# Fitting a minibinder to a Pedobacter DUF4382 protein

Let's begin with a tryptophan. It sits on a strand of our target, a DUF4382 domain-containing protein from Pedobacter, beside a stretch rich in threonines and leucines. Against this surface we place a 79-residue minibinder. Every structure and outcome here comes from computation, and none from a laboratory measurement.

The target: MMLTVLLTTLTITSCSKKDDDATNDGSFHLNAKIGSKDRTFSDLRARWVDGGNYLEITGRVSSNEWLTITVLNQTTRVPIGKYNLDDNTPFSLLTTYTLIENNTQKNYTASRATVWPDLFNLEITKIDNNVVEGKFTGTLVIGSGLTTLETITVENGSFSVPFK

The starting binder: MKLSKDLREKKELLKKKIKEEGVKNPKVKEPYQDESGIYAFIVKDEDSGIIFAVPIDNKEDVEAFAKVFAKEVKKYLAQ

A model of the two together, with the target as the first chain:
């Protein structure tokens, strides 16, 4: 029984009951071509933050490489739809791809700031209590002031990520 | 979690510069820290609803972002 169940379920972690392997049609995934390399992310998580106003989607290739996509709004939950970095809507995007090499952390970002050549196009095609799905592309940058130091492309982004 | 002195100074400077550019009702929220550990200021104009998430890695960005944010607000409000 779950009381242990009892105990478990609810708080802790409880949600541990997810099965280990969702390789069927409902398999969760987060994939993209970043730079010249195809990347497959694991440790997938979507969550609502800031009282439900921000949707945050994360995945990790390793402890040294991960991606976070955040859609921000102040008044309502983020709906299904298309979001572009510089569109004239109340939604804002912040996407960060982090890579740690030689003890140096690089954070490539796309944010709603038009001083750099960053781009991000996100489509959320499904969102319910269990999962968020969609597609994305973009150009993420490392900047300093008004200067662009590095860029990296994101192509063929695709996700189906569980809320945890 | 605790906002460092540097972050507080950047926050206040950002709000000041946005007002200097003519935005009447700016709100700079406490920085949002995403799962990557990056801090971003969340800046909103209450009149237009325009919101930016502004990465705070570089203090020199503050004035430039204030100008960009104000330009977008003015553009929206002029419609």
């Amino acid at each position: 029984m779950m009381l242990t169940v009892l105990l478990t379920t609810l708080t802790i972690t409880s949600c541990s009951k997810k099965d280990d392997d969702a390789t069927n049609d409902g398999s969760f995934h987060l994939n993209a071509k970043i730079g010249s390399k195809d990347r497959t992310f694991s440790d997938l998580r979507a969550r609502w933050v800031d009282g439900g106003n921000y949707l945050e989607i994360t995945g990790r290739v390793s402890s040294n490489e991960w991606l976070t996509i955040t859609v921000l709004n102040q008044t309502t939950r983020v709906p299904i739809g298309k979001y572009n970095l510089d569109d004239n809507t109340p939604f804002s995007l912040l996407t960060t791809y982090t890579l740690i090499e030689n003890n140096t952390q690089k954070n490539y970002t796309a944010s709603r700031a038009t001083v750099w050549p960053d781009l991000f196009n996100l489509e959320i095609t499904k969102i319910d209590n269990n999962v968020v799905e969609g597609k994305f592309t973009g150009t993420l940058v490392i900047g300093s002031g008004l200067t662009t130091l590095e860029t990296i492309t994101v192509e063929n982004g695709s996700f189906s990520v569980p809320f945890k | 979690m605790k906002l460092s002195k540097d972050l507080r100074e950047k926050k206040e400077l950002l709000k000041k510069k946005i007002k200097e550019e003519g935005v009447k009702n700016p709100k700079v929220k406490e920085p949002y820290q995403d799962e990557s550990g990056i801090y971003a200021f969340i800046v909103k104009d209450e009149d237009s609803g325009i919101i930016f998430a502004v990465p705070i890695d570089n203090k020199e960005d503050v004035e430039a972002f204030a100008k960009v944010f104000a330009k977008e607000v003015k553009k929206y409000l002029a419609q």

That tryptophan is the target's W66, and the binder's S36 rests against it. Nearby, binder Y32 lies across target V49, Y54 and T70. Each trial mutates the best binder so far, which we'll call the reference.

## 1. D6P and I42V

In terms of binding, D6P with I42V presumably leaves us on par with the reference. Position 6, in the first helix, has no steady target contact either way. On the second strand, valine keeps isoleucine's packing against target L72 and adds Y54, while binder D61 loses its hydrogen bond to target G145. We keep the starting design.

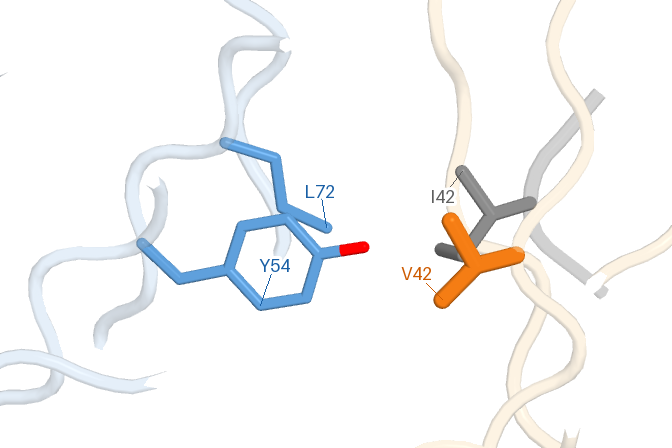
I42V beside target Y54 and L72, with the old side chain gray, the new one orange and target residues blue. In every panel, a dashed line is a polar contact in that particular model; the description keeps to bonds found in a majority of the models.

## 2. S36G, K44L and P55D

With S36G, K44L and P55D, predicted affinity diminishes. Originally S36 hydrogen-bonds to target W66, K44 does so to Q74, and P55 packs against S111. The variant cannot be placed reliably, so we can't single out a cause.

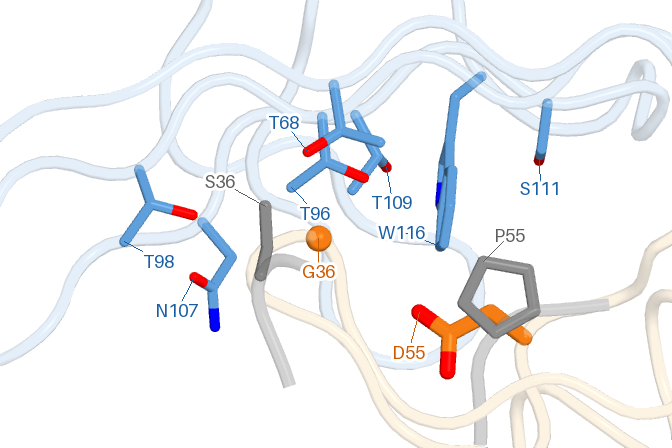
S36G and P55D laid onto the earlier pose, near target T98, N107, S111 and W116.

## 3. D34K and S36Q

It would seem that D34K and S36Q leave predicted affinity lower. These short side chains hydrogen-bond to target T96 and W66, respectively. Longer ones may crowd this spot, but the modelled complex is too uncertain to tell.

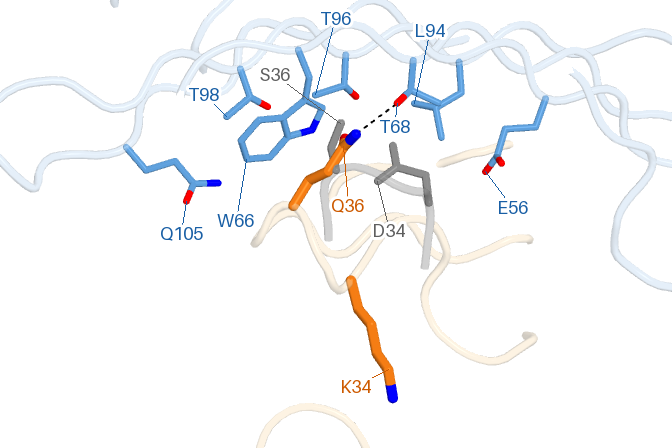
D34K and S36Q with target W66, T68, T96 and T98.

## 4. Y32Q and I42V

Upon Y32Q and I42V, the complex is predicted to form less readily, and no trustworthy arrangement emerges. Valine was tolerated in trial 1, so suspicion falls on the first strand's Y32. Its ring covers target V49, Y54 and T70 while its hydroxyl bonds to E56, a combination glutamine would struggle to reproduce.

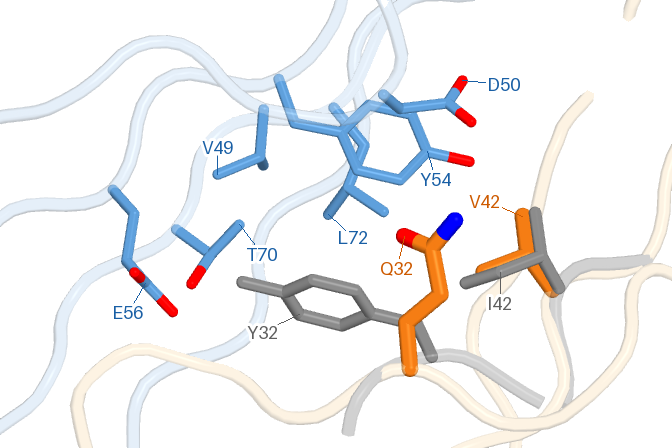
Y32Q and I42V laid onto the earlier pose, with target V49, Y54, E56, T70 and L72.

## 5. E35Q, K44L and D61N

The E35Q, K44L and D61N variant's affinity is estimated to be higher than the reference's. In its loop, E35 has a salt bridge with target R45 but also sits near the negative E56. Glutamine gives up both and only grazes the surface, so relief of repulsion may help.

L44 packs against target Q74 without lysine's hydrogen bond. N61 keeps the bond to target G145 and adds packing, while binder S36 loses its bond to W66. All three mutations go forward, with the credit undivided.

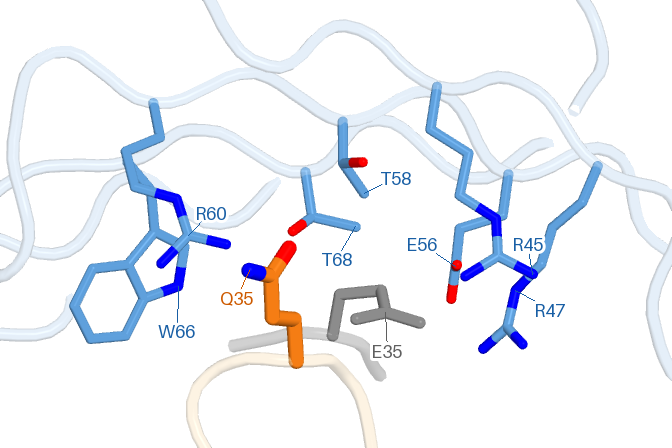
E35Q among target R45, E56, T58, R60 and W66.

## 6. L44F, G49A and E72D

For binding, L44F, G49A and E72D presumably make an even trade. Phenylalanine packs against target Q74 as leucine does, and position 49 still just brushes P90. In the second helix, D72 lightly touches target N88 and R112, where glutamate had no steady contact. The reference stays.

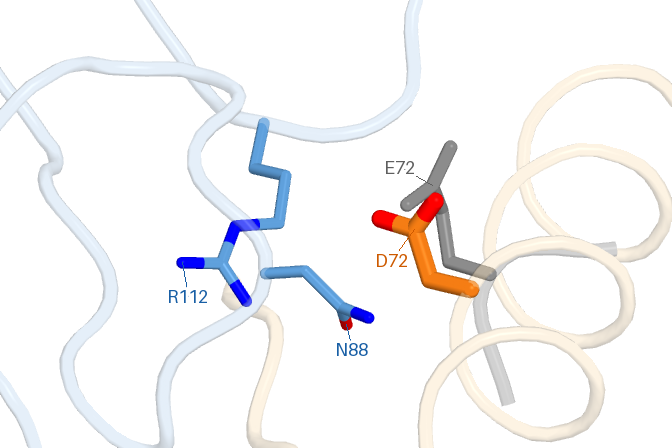
E72D near target N88 and R112.

## 7. Q35P and E46P

With Q35P and E46P, predicted affinity improves. Where glutamine skimmed the surface, P35 packs against target E56, T58 and T68. P46, previously without a steady partner, brushes target Q74. Binder S36 also gains a hydrogen bond to target T98, and binder Y76 settles against N88. Proline restricts the backbone, so it may hold these loops in a useful shape. We carry both forward.

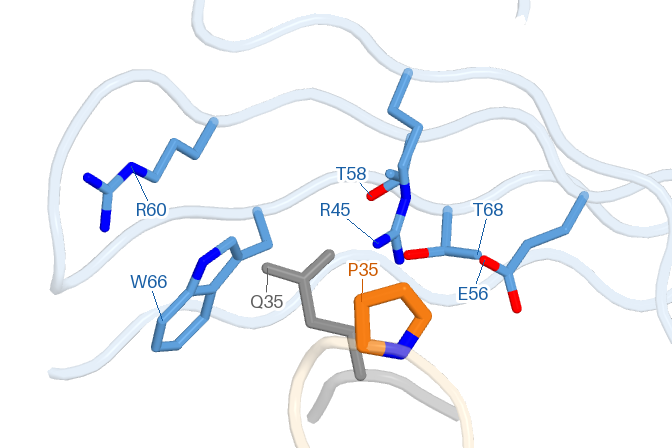
Q35P with target E56, T58, W66 and T68.

## 8. I38Y, I42K and L44M

It would seem that I38Y, I42K and L44M leave predicted affinity far lower, with no dependable placement on the target. All three lie on the second strand, where I38 packs against target T96 and N107, I42 against Y54 and L72, and L44 against Q74. A charge at that greasy middle contact is a plausible culprit, though it isn't tested alone.

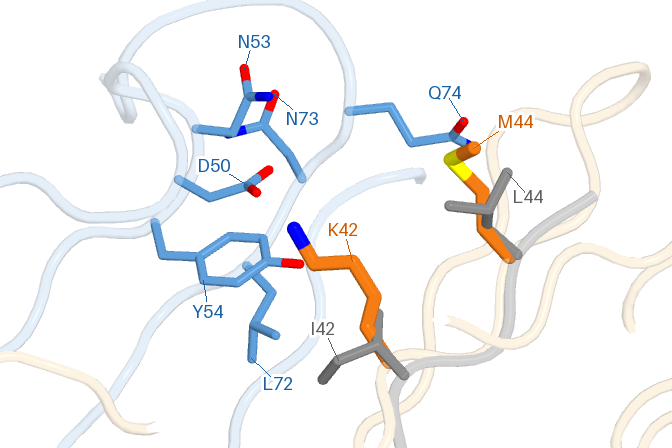
I42K and L44M laid onto the earlier pose, near target Y54, L72 and Q74.

## 9. N58M

Upon N58M, the modelled complex forms less readily. This loop asparagine only grazes target S144, and methionine finds no steady partner. Binder S36 loses its bond to target T98, and binder F65 leaves W116, so the effect may be indirect.

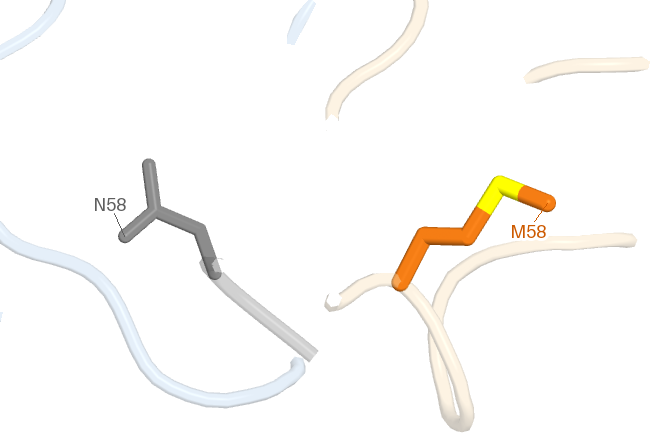
N58M, with the old binder laid onto the new pose and no target residue close enough to draw.

## 10. K10I

The K10I variant's affinity is estimated to be lower than the reference's. Neither side chain on the first helix steadily touches the target. Binder Y32 loses its packing on target Y54 and its bond to T70, but the contacts don't tell us why.

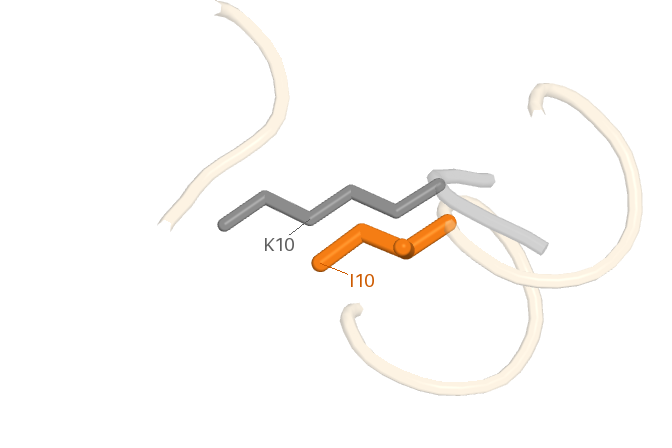
K10I, with no target residue close enough to draw.

## 11. D34E, I38L and I50E

In binding terms, D34E, I38L and I50E presumably leave us level with the reference. The longer E34 turns a light touch into packing on target T68 and T96, with a hydrogen bond to the latter. L38 keeps isoleucine's partners, and E50 trades packing on target R112 for a salt bridge. Losses elsewhere, including binder S36's bond to target T98, may offset these gains. We keep the reference.

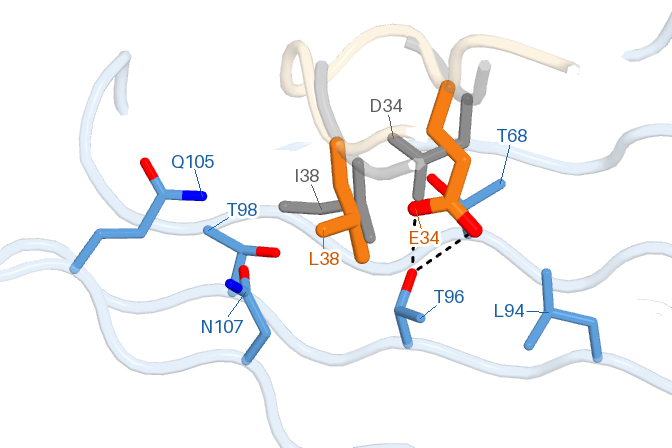
D34E and I38L near target T68, T96 and N107.

## 12. F52Y, K75N and Q79D

With F52Y, K75N and Q79D, predicted affinity drops sharply. On the third strand, tyrosine preserves the packing on target R112 and A113 and adds a hydrogen bond to R112. But look at the binder's tail: K75 packed against target N88 and Q79 hydrogen-bonded to it. Their shorter replacements make no steady contact, and binder Y76 stops packing there too. Losing that grip is the likelier explanation.

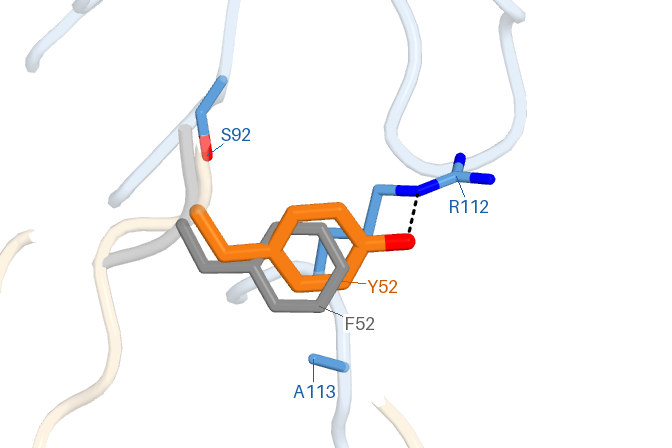
F52Y with target S92, R112 and A113.

## 13. S36T

It would seem that S36T leaves predicted affinity lower. Threonine still packs against target W66 and T98, but serine's hydrogen bond to T98 disappears, as does binder Q79's bond to N88. The extra methyl may turn the hydroxyl away from its partner.

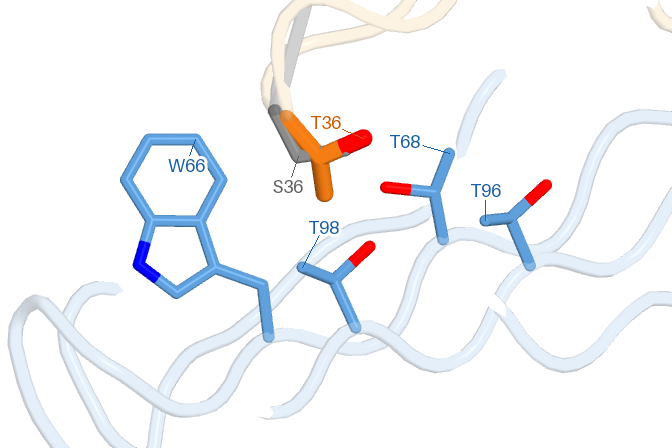
S36T with target W66, T68, T96 and T98.

## 14. I42V

Upon I42V alone, the complex is predicted to form more readily. Valine keeps the packing on target L72 and gives up Y54, so the contacts offer no clear reason. Its level result in trial 1 came with D6P and a different background. This time we keep it.

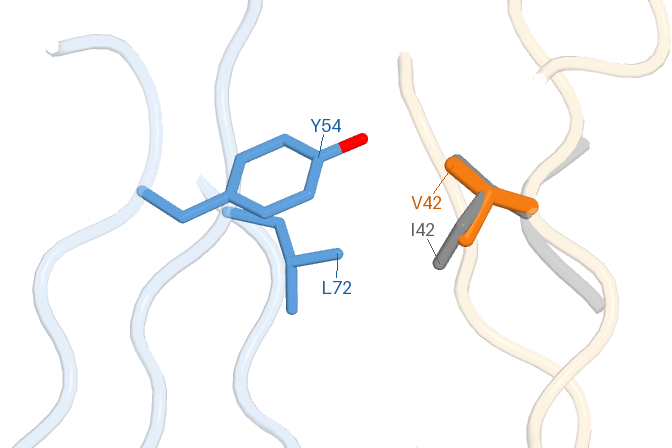
I42V beside target Y54 and L72.

## 15. Y76K

The Y76K variant's affinity is estimated to be lower than the reference's. From the second helix, tyrosine packs against target N88 and P90, and its backbone hydrogen-bonds to N88. Lysine barely reaches N88, and binder E72 also loses a bond there. A broad ring appears to suit this target loop better than a flexible, charged chain.

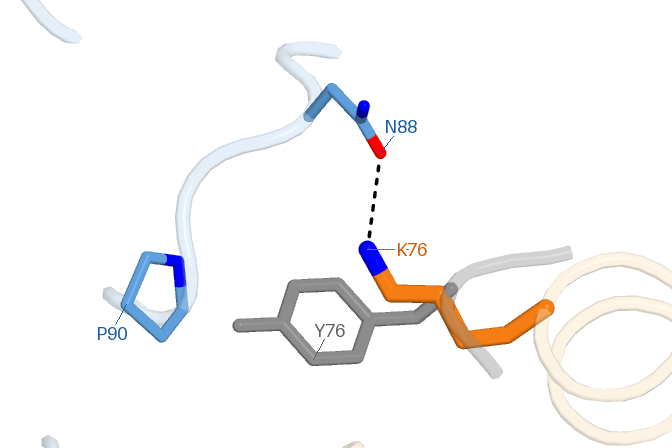
Y76K near target N88 and P90.

## 16. D6P and A40Y

For binding the target, D6P with A40Y presumably makes the binder superior to the reference. Position 6 again makes no steady contact. On the second strand, alanine hardly reaches target L94, whereas tyrosine packs against it and hydrogen-bonds to T96. Binder D34 loses its contacts with target T68 and T96, and binder V42 leaves L72. Filling the space probably drives the gain, though A40Y isn't isolated. Both mutations go forward.

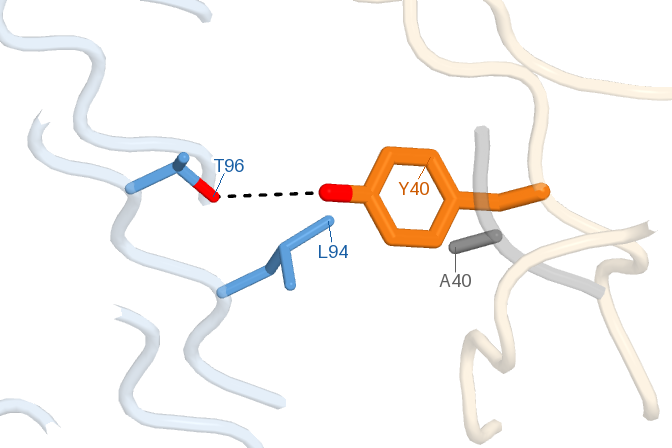
A40Y with target L94 and T96.

## 17. K11M and L44E

With K11M and L44E, predicted affinity falls steeply. Position 11, in the first helix, has no steady contact before or after. Glutamate packs against target Q74 as leucine did, yet binder E72 and Y76 lose their backbone bonds to target N88. A negative charge at 44 may be unwelcome, but we can't separate it from K11M.

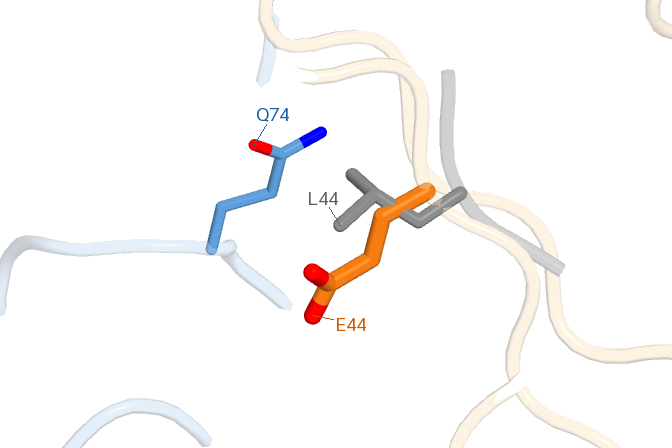
L44E beside target Q74.

## What this target wants

Our best design comes from trial 16 and carries D6P, E35P, A40Y, I42V, K44L, E46P and D61N. It is predicted to bind far better than the start, with a confidently modelled interface.

The final binder: MKLSKPLREKKELLKKKIKEEGVKNPKVKEPYQDPSGIYYFVVLDPDSGIIFAVPIDNKENVEAFAKVFAKEVKKYLAQ

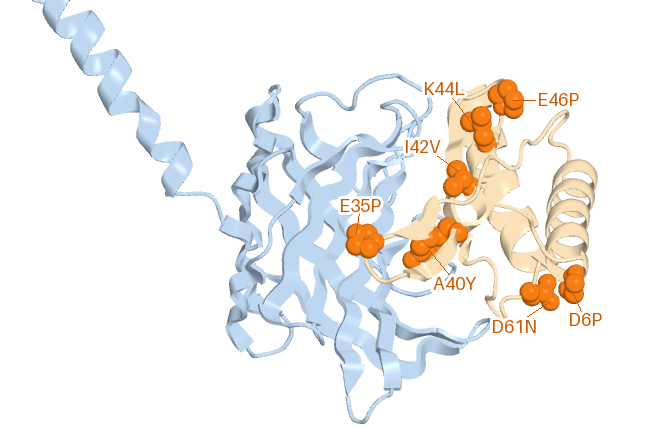
The final complex, with the target pale blue, the binder pale orange and side chains that differ from the start as orange spheres.

Across the target's strands, the predictions favor tyrosines that both pack and hydrogen-bond: binder Y32 over target V49, Y54, E56 and T70, and binder Y40 over L94 and T96. In the binder's loop between them, they favor proline at 35 and a small serine at 36, bonded to target T98. They also favor nonpolar side chains at binder positions 38, 42 and 44.

Around the edges, the best model pairs binder K29 with target D50 and rests binder F52 on target R112 and A113. The predictions favor a ring at binder position 76 and long side chains at 72, 75 and 79, gathered around target N88.

They argue against even a slightly bulkier residue at binder position 36 and, less certainly, against a charge at 42, an acid at 44 or shorter side chains at 75 and 79. Finally, K10I and N58M suggest caution about adding hydrophobic residues where they have no target surface to meet.